A shallow assortment of polar and nonpolar groups is hard to satisfy with one surface. At this site on a calponin-homology (CH) domain-containing protein from Arthropoda, a glycine- and serine-containing loop lies beside helical tyrosine, valine, methionine, glutamate, asparagine and threonine residues. A binder must cover the hydrophobic groups while replacing the hydrogen bonds that the polar ones would otherwise make to water. Every structure and binding effect described here came from calculation, with no experimental measurement.

The target sequence was: MAHYGIQAAVTAKTLSKRSPQVEKAVVDWVYETIGEPVPEGSFEDVLRDGVALCKLINKLKPGAVDKIATGGSGYVLMENINKFIKAAQDYGVAHDQLFRTVDLYEKKNIPEVTGGIIAVARIVSGKADYTGPQLDKWVFANN

The starting design, a 72-residue minibinder, was: GLSMLDRVMRAVAAMTIAQLDAYLDEQIRILESPEMDKAPGPPPPFEVYLFLKEQYDKSRARRAAAGGPPNQ

A model of the two together, with the target as the first chain:
Amino acid sequence: MAHYGIQAAVTAKTLSKRSPQVEKAVVDWVYETIGEPVPEGSFEDVLRDGVALCKLINKLKPGAVDKIATGGSGYVLMENINKFIKAAQDYGVAHDQLFRTVDLYEKKNIPEVTGGIIAVARIVSGKADYTGPQLDKWVFANN
Amino acid sequence: GLSMLDRVMRAVAAMTIAQLDAYLDEQIRILESPEMDKAPGPPPPFEVYLFLKEQYDKSRARRAAAGGPPNQ
């Protein structure tokens, strides 16, 4: 009885590299850092328009993204995500730790998105003068 | 064949400055409009938008400098 329920849940999760626990920790850190409540929705939905991510990097390095769009076509929203990616590189994230805009906007590779945000958090954790929220340290293990 | 990005890059390179300014203004207006999400058929790849947007930003900066003191 108990083995059947546990095995079914594990089988469903082994089709993805995603970790709900890691994703929740990352989203909580992003929204806590920008000072906003976490919206309803999945990890990818609450980040999809790139607005929270641009606000995040601007909190860490003021002026990193000069304009954050809130409306227009998908191109405009993907441009937000692209601005975050470039600003994260300028902040010190290695190119191979980042993700492509389509990985988030078209949901092509959500684990890469999670990894890129964790890479930003890791840089922050090493800064002696940073006084804002920290991503929980257990997240950096195996990420 | 050539990718859509390659074809667009070649077309842009062949334009006069006046042709390019008019082309970029029209294309960016269309691509950034919410109506673009409702357009039938496959949309241009994001890489094409990024290239055109870069050219558009350069075009707008050049025109602002030529038209008088920039509003900074």

In the starting model, binder residues L31, E32, P34, M36 and D37 lay along the target from G72 to V76, and the backbone of binder P44 hydrogen-bonded to target Y75. The binder's fourth helix brought F46, Y49 and K53 against the target surface around E79. Each round compared a single replacement in the binder with the incumbent, the best design up to that point, initially the starting sequence.

In the first round, L31→A was predicted to destabilize the complex. This second-helix position kept its backbone hydrogen bond to target S73 and its contact with Y75, while binder M36 gained a contact with S73. The contact pattern therefore explained little, although a methyl group presumably covered less of the tyrosine than leucine had.

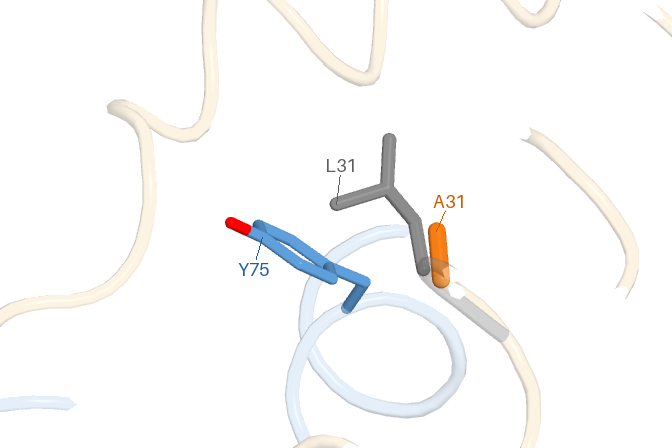
L31→A beside target Y75, with the old side chain in gray, the new one in orange and target residues in blue. Here and below, any dashes link polar atoms that lie close in one sampled model; a bond that most other predictions lack is treated as absent in the text.

Y49→W was predicted to destabilize the complex severely. From the fourth helix, tyrosine had rested against target Y75 and E79 and hydrogen-bonded to the glutamate. The tryptophan variant could not be placed reliably, so any blame attached to its larger ring or missing hydroxyl remained an inference.

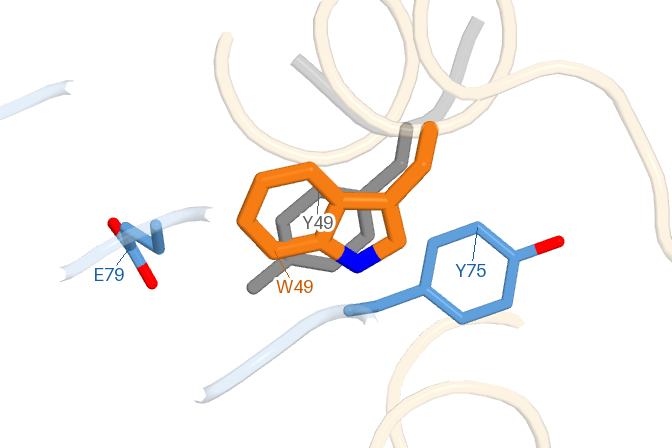
Y49→W with target Y75 and E79.

The neighboring replacement L50→P also brought a large predicted destabilization. Leucine had only grazed target N82, and the variant's binding geometry was uncertain. Because proline lacks a backbone amide hydrogen, disruption of the fourth helix seemed likelier than loss of that marginal contact.

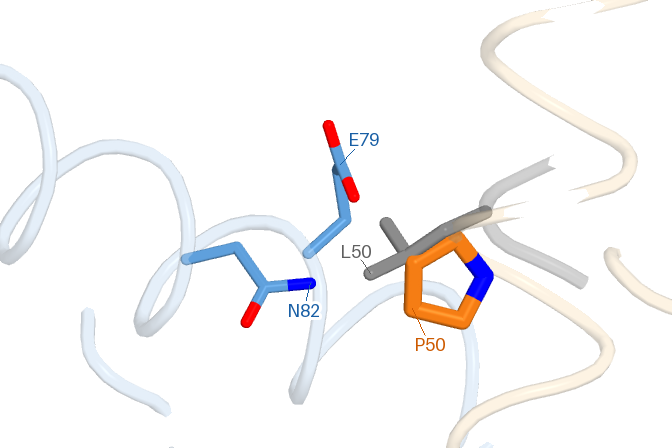
L50→P with target E79 and N82.

With F46→Y, the complex was predicted to be less stable. Phenylalanine had nestled against target M78, E79, N82 and T101; tyrosine kept M78 and T101 but exchanged the others for V102. Target E79 also lost its hydrogen bond from binder Y49, its salt bridge with K53 and its proximity to E32. Accommodating the hydroxyl apparently shifted the helix.

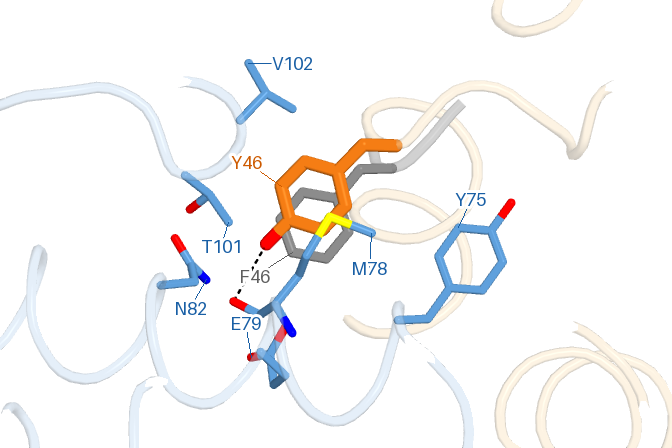
F46→Y with target Y75, M78, E79, N82, T101 and V102.

F46→P was predicted to destabilize the complex greatly. The small ring touched only target M78 and E106, and both polar bonds to E79 again disappeared. New contacts from binder M36 to S73, L50 to M78 and K53 to E79 suggested a rearrangement that failed to compensate for the missing phenyl group.

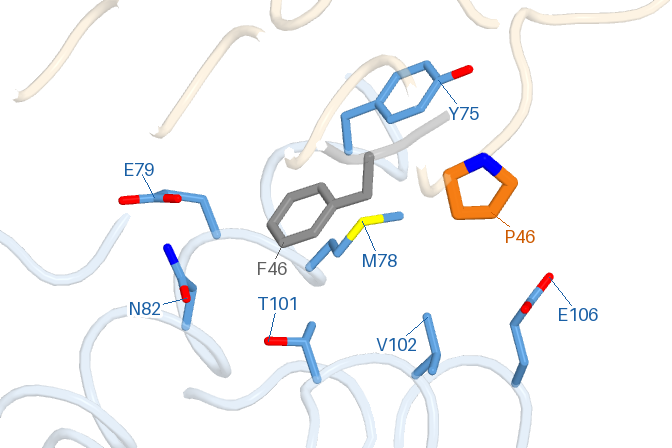
F46→P with target Y75, M78, E79, N82, T101, V102 and E106.

A steep fall in predicted stability followed K53→Y. Lysine, further along the fourth helix, had formed a salt bridge with target E79, which a neutral tyrosine cannot reproduce. Lost charge pairing was a plausible cause, but the variant yielded no dependable arrangement in which to check it.

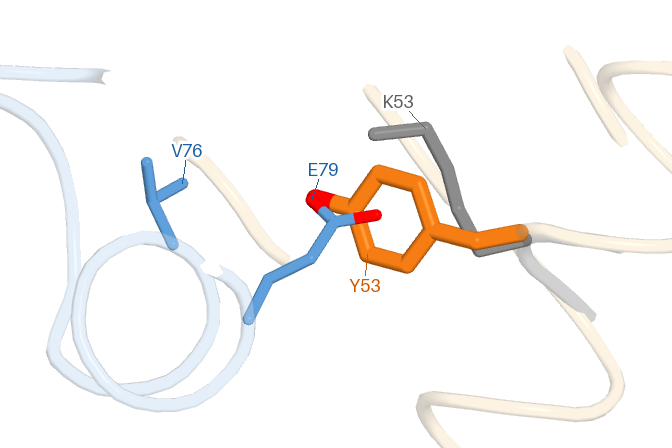
K53→Y near target V76 and E79, with the variant superimposed on the earlier design's pose.

F46→M was predicted to leave the complex much less stable. Methionine abandoned all of phenylalanine's partners for target Y75, and binder Y49 lost its hold on E79. Hydrophobicity alone, in a flexible chain, seemed insufficient to seat this position.

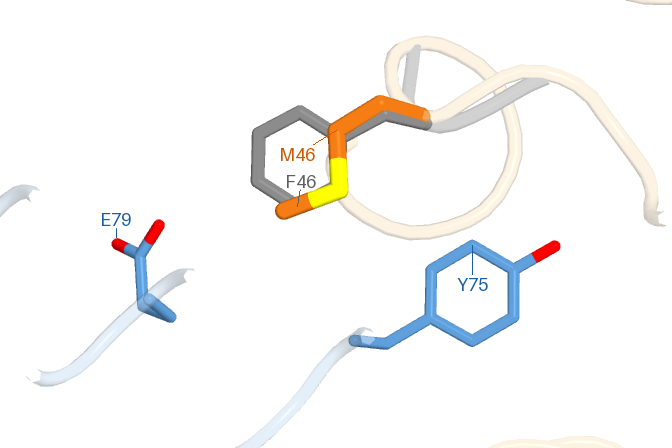
F46→M near target Y75 and E79, with the old binder superimposed on the new pose.

For E32→F, the prediction was a strong destabilization. This second-helix glutamate had shared a backbone-to-backbone hydrogen bond with target S73 and leaned on V76, while lying near the similarly charged E79. The variant's placement was unresolved; any relief of repulsion may have been outweighed by the bulk of the ring.

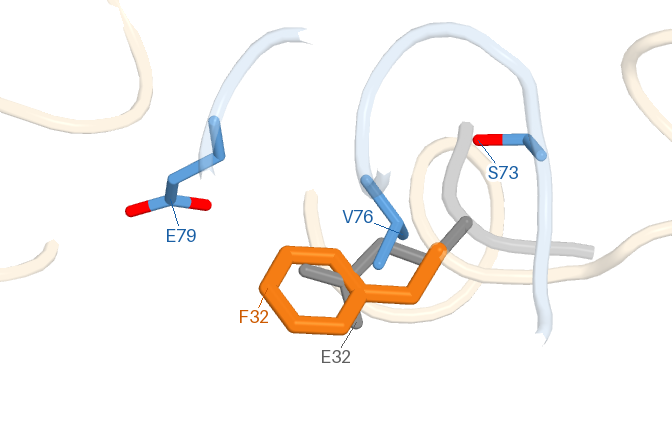
E32→F with target S73, V76 and E79.

D37→P was predicted to destabilize the complex. In the third helix, aspartate had touched target S73 and hydrogen-bonded to the backbone of G74. Proline made no persistent contact, consistent with the loss of a polar attachment to this stretch of the target.

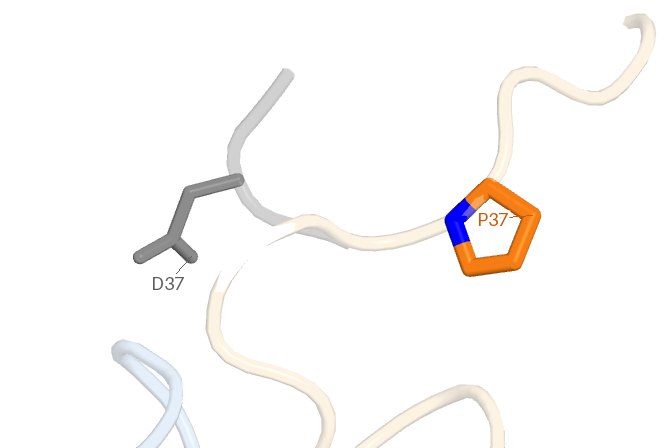
D37→P, with the old binder superimposed on the new pose and no target residue near enough to draw.

I17→D left the predicted stability essentially unchanged. Neither side chain at this second-helix position engaged the target consistently, which probably explained the tolerance of so different a residue. The starting design remained the incumbent.

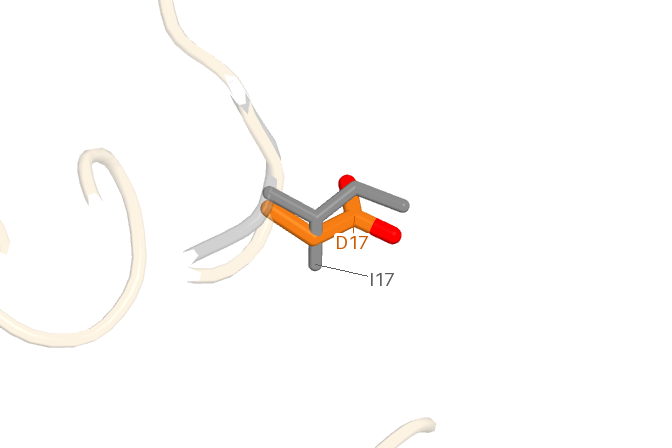
I17→D, with the old binder superimposed on the new pose and no target residue within drawing range.

F46→H was predicted to destabilize the complex sharply, and no trustworthy binding mode emerged. Histidine is flat and aromatic, but its smaller, more polar ring may have been a poor substitute for phenylalanine against target M78 and its neighbors.

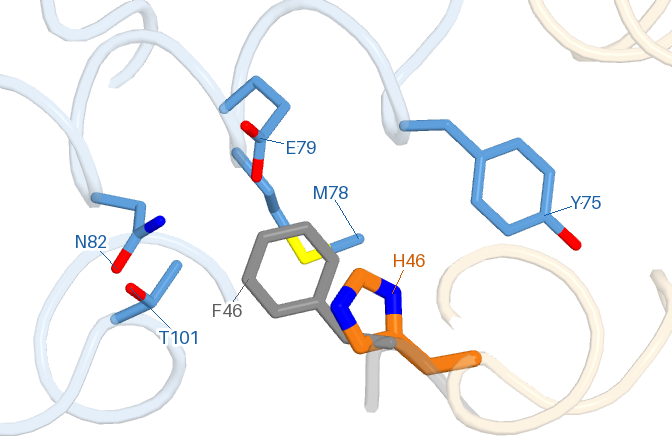
F46→H with target Y75, M78, E79, N82 and T101.

F46→L likewise caused a large predicted destabilization. Leucine retained target M78 and T101 but no longer reached E79 or N82, and binder D57 came near E79, placing negative charges together. Taken with the other replacements here, this suggested a need for a ring that was broad, flat and nonpolar.

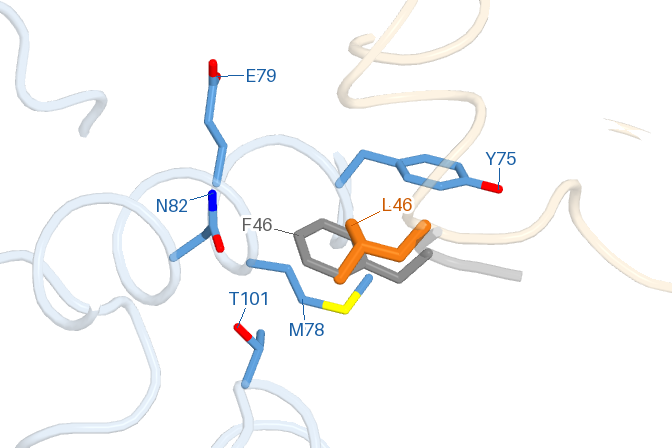
F46→L with target Y75, M78, E79, N82 and T101.

S33→T was predicted to stabilize the complex, and the variant became the incumbent. Both residues, in the loop between the binder's second and third helices, merely brushed target S73. The contacts did not account for the gain, though threonine's branching might have restrained the loop.

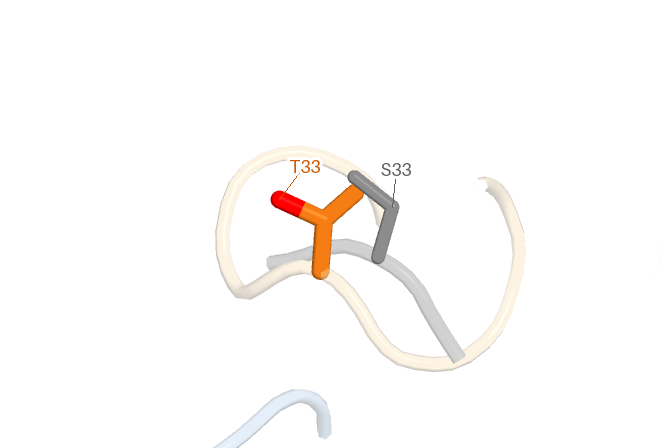
S33→T, with no target residue close enough to appear.

Against this incumbent, Y49→I was predicted to destabilize the complex heavily. As with tryptophan, the variant had no well-defined position on the target. Neither replacement offered tyrosine's combination of a ring against target Y75 and a hydroxyl able to bond with E79, suggesting that this combination mattered.

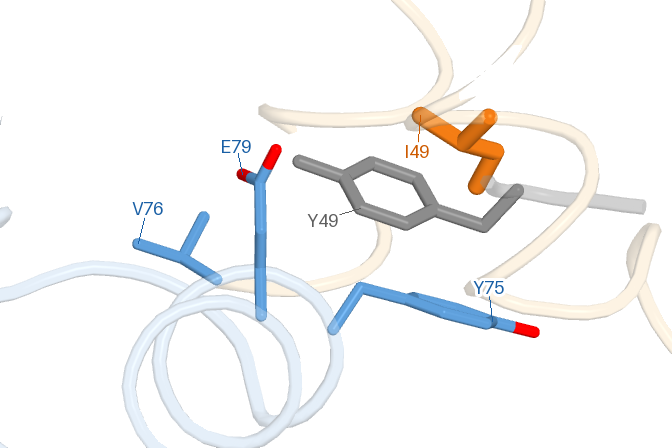
Y49→I near target Y75, V76 and E79, with the variant overlaid on the earlier design's pose.

E32→V made no appreciable difference to predicted stability and was not retained. Valine preserved the backbone hydrogen bond to target S73 and the contact with V76 while removing the negative charge near E79. That charge thus appeared neither necessary nor very costly, which pointed toward size or shape as the difficulty with phenylalanine.

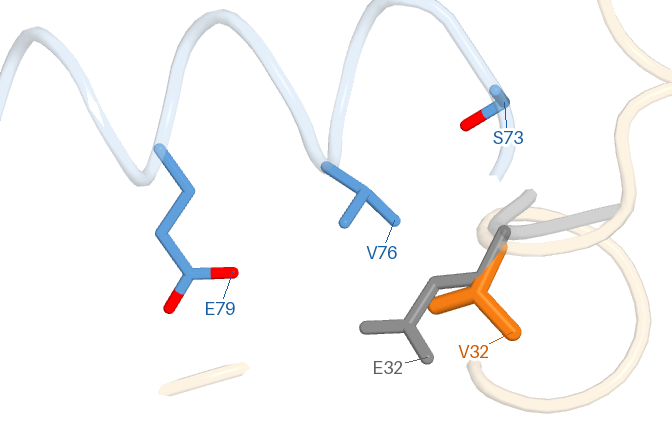
E32→V with target S73, V76 and E79.

The complex was predicted to be stabilized by P43→H, which joined T33 in a new incumbent. In the loop preceding the binder's fourth helix, proline and histidine alike made only glancing contact with target Y75. No new interaction at this position explained the result. Releasing proline's backbone constraint may have helped, since the adjacent binder P44 hydrogen-bonded to Y75 through its backbone.

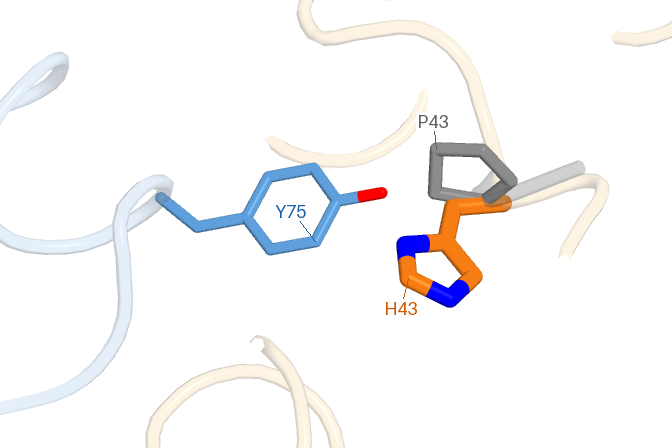
P43→H beside target Y75.

D37→N was predicted to lower the stability of the complex. Asparagine kept the contact with target S73 and the hydrogen bond to the G74 backbone, and even added one to the G72 backbone, so the contacts gave no reason for the decline. Both asparagine and proline removed the negative charge, hinting that the carboxylate itself was useful.

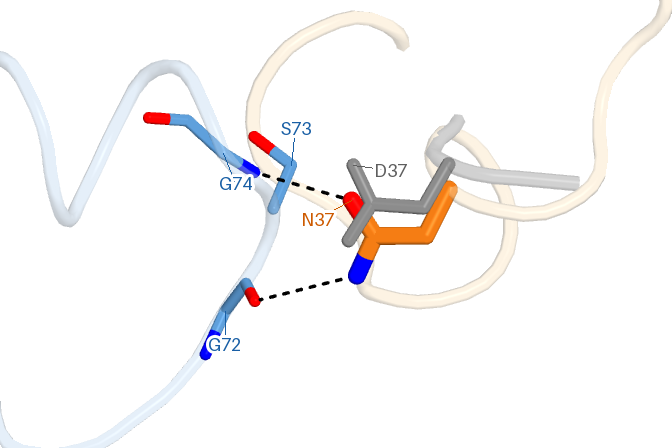
D37→N with target G72, S73 and G74.

H43→V had a roughly neutral predicted effect, and the incumbent kept its histidine. Valine, too, only skimmed target Y75. Similar results from such dissimilar side chains suggested that the earlier gain owed more to removing proline than to introducing histidine.

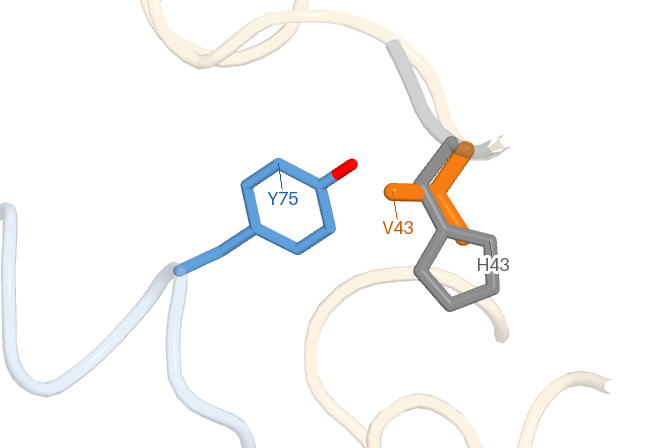
H43→V beside target Y75.

The best design overall carried S33→T and P43→H and was predicted to form a more stable complex than the starting design. Its sequence was: GLSMLDRVMRAVAAMTIAQLDAYLDEQIRILETPEMDKAPGPHPPFEVYLFLKEQYDKSRARRAAAGGPPNQ

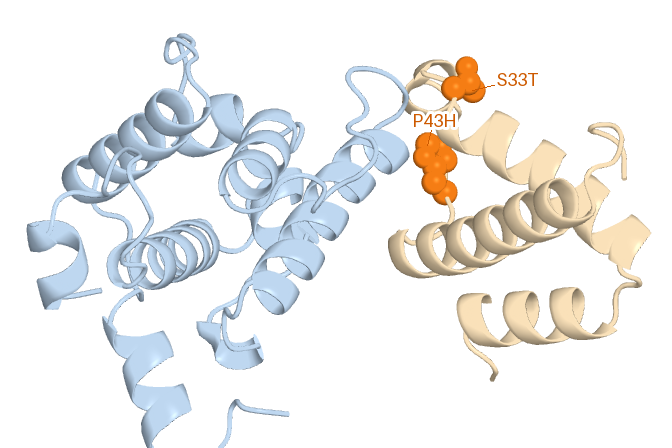
The whole final complex, with the target in pale blue, the binder in pale orange and side chains differing from the start as orange spheres.

Its confidently modelled interface preserved the original contacts. In addition, binder L50 rested against target N82, K53 lay against E79 as well as forming its salt bridge, and D57 sat near the like charge of E79. These differences could not be assigned to either replacement alone.

Above all, the predictions favored three side chains on the binder's fourth helix: phenylalanine at 46 against target M78, E79, N82 and T101; tyrosine at 49 to cover Y75 and hydrogen-bond to E79; and a positively charged lysine at 53 to pair with E79. Along target G72 to V76, they favored leucine over alanine at binder position 31, aspartate at 37, and either glutamate or valine at 32, with the backbone bonds to S73 intact. The predicted gains came from loops at the edge of the interface, with threonine at 33 and histidine at 43, where valine served about equally well. The predictions argued against proline at 37, 46 or 50, a bulky ring at 32, and exchanging the residues at 46, 49 or 53, even for chemically related ones at 46 and 49.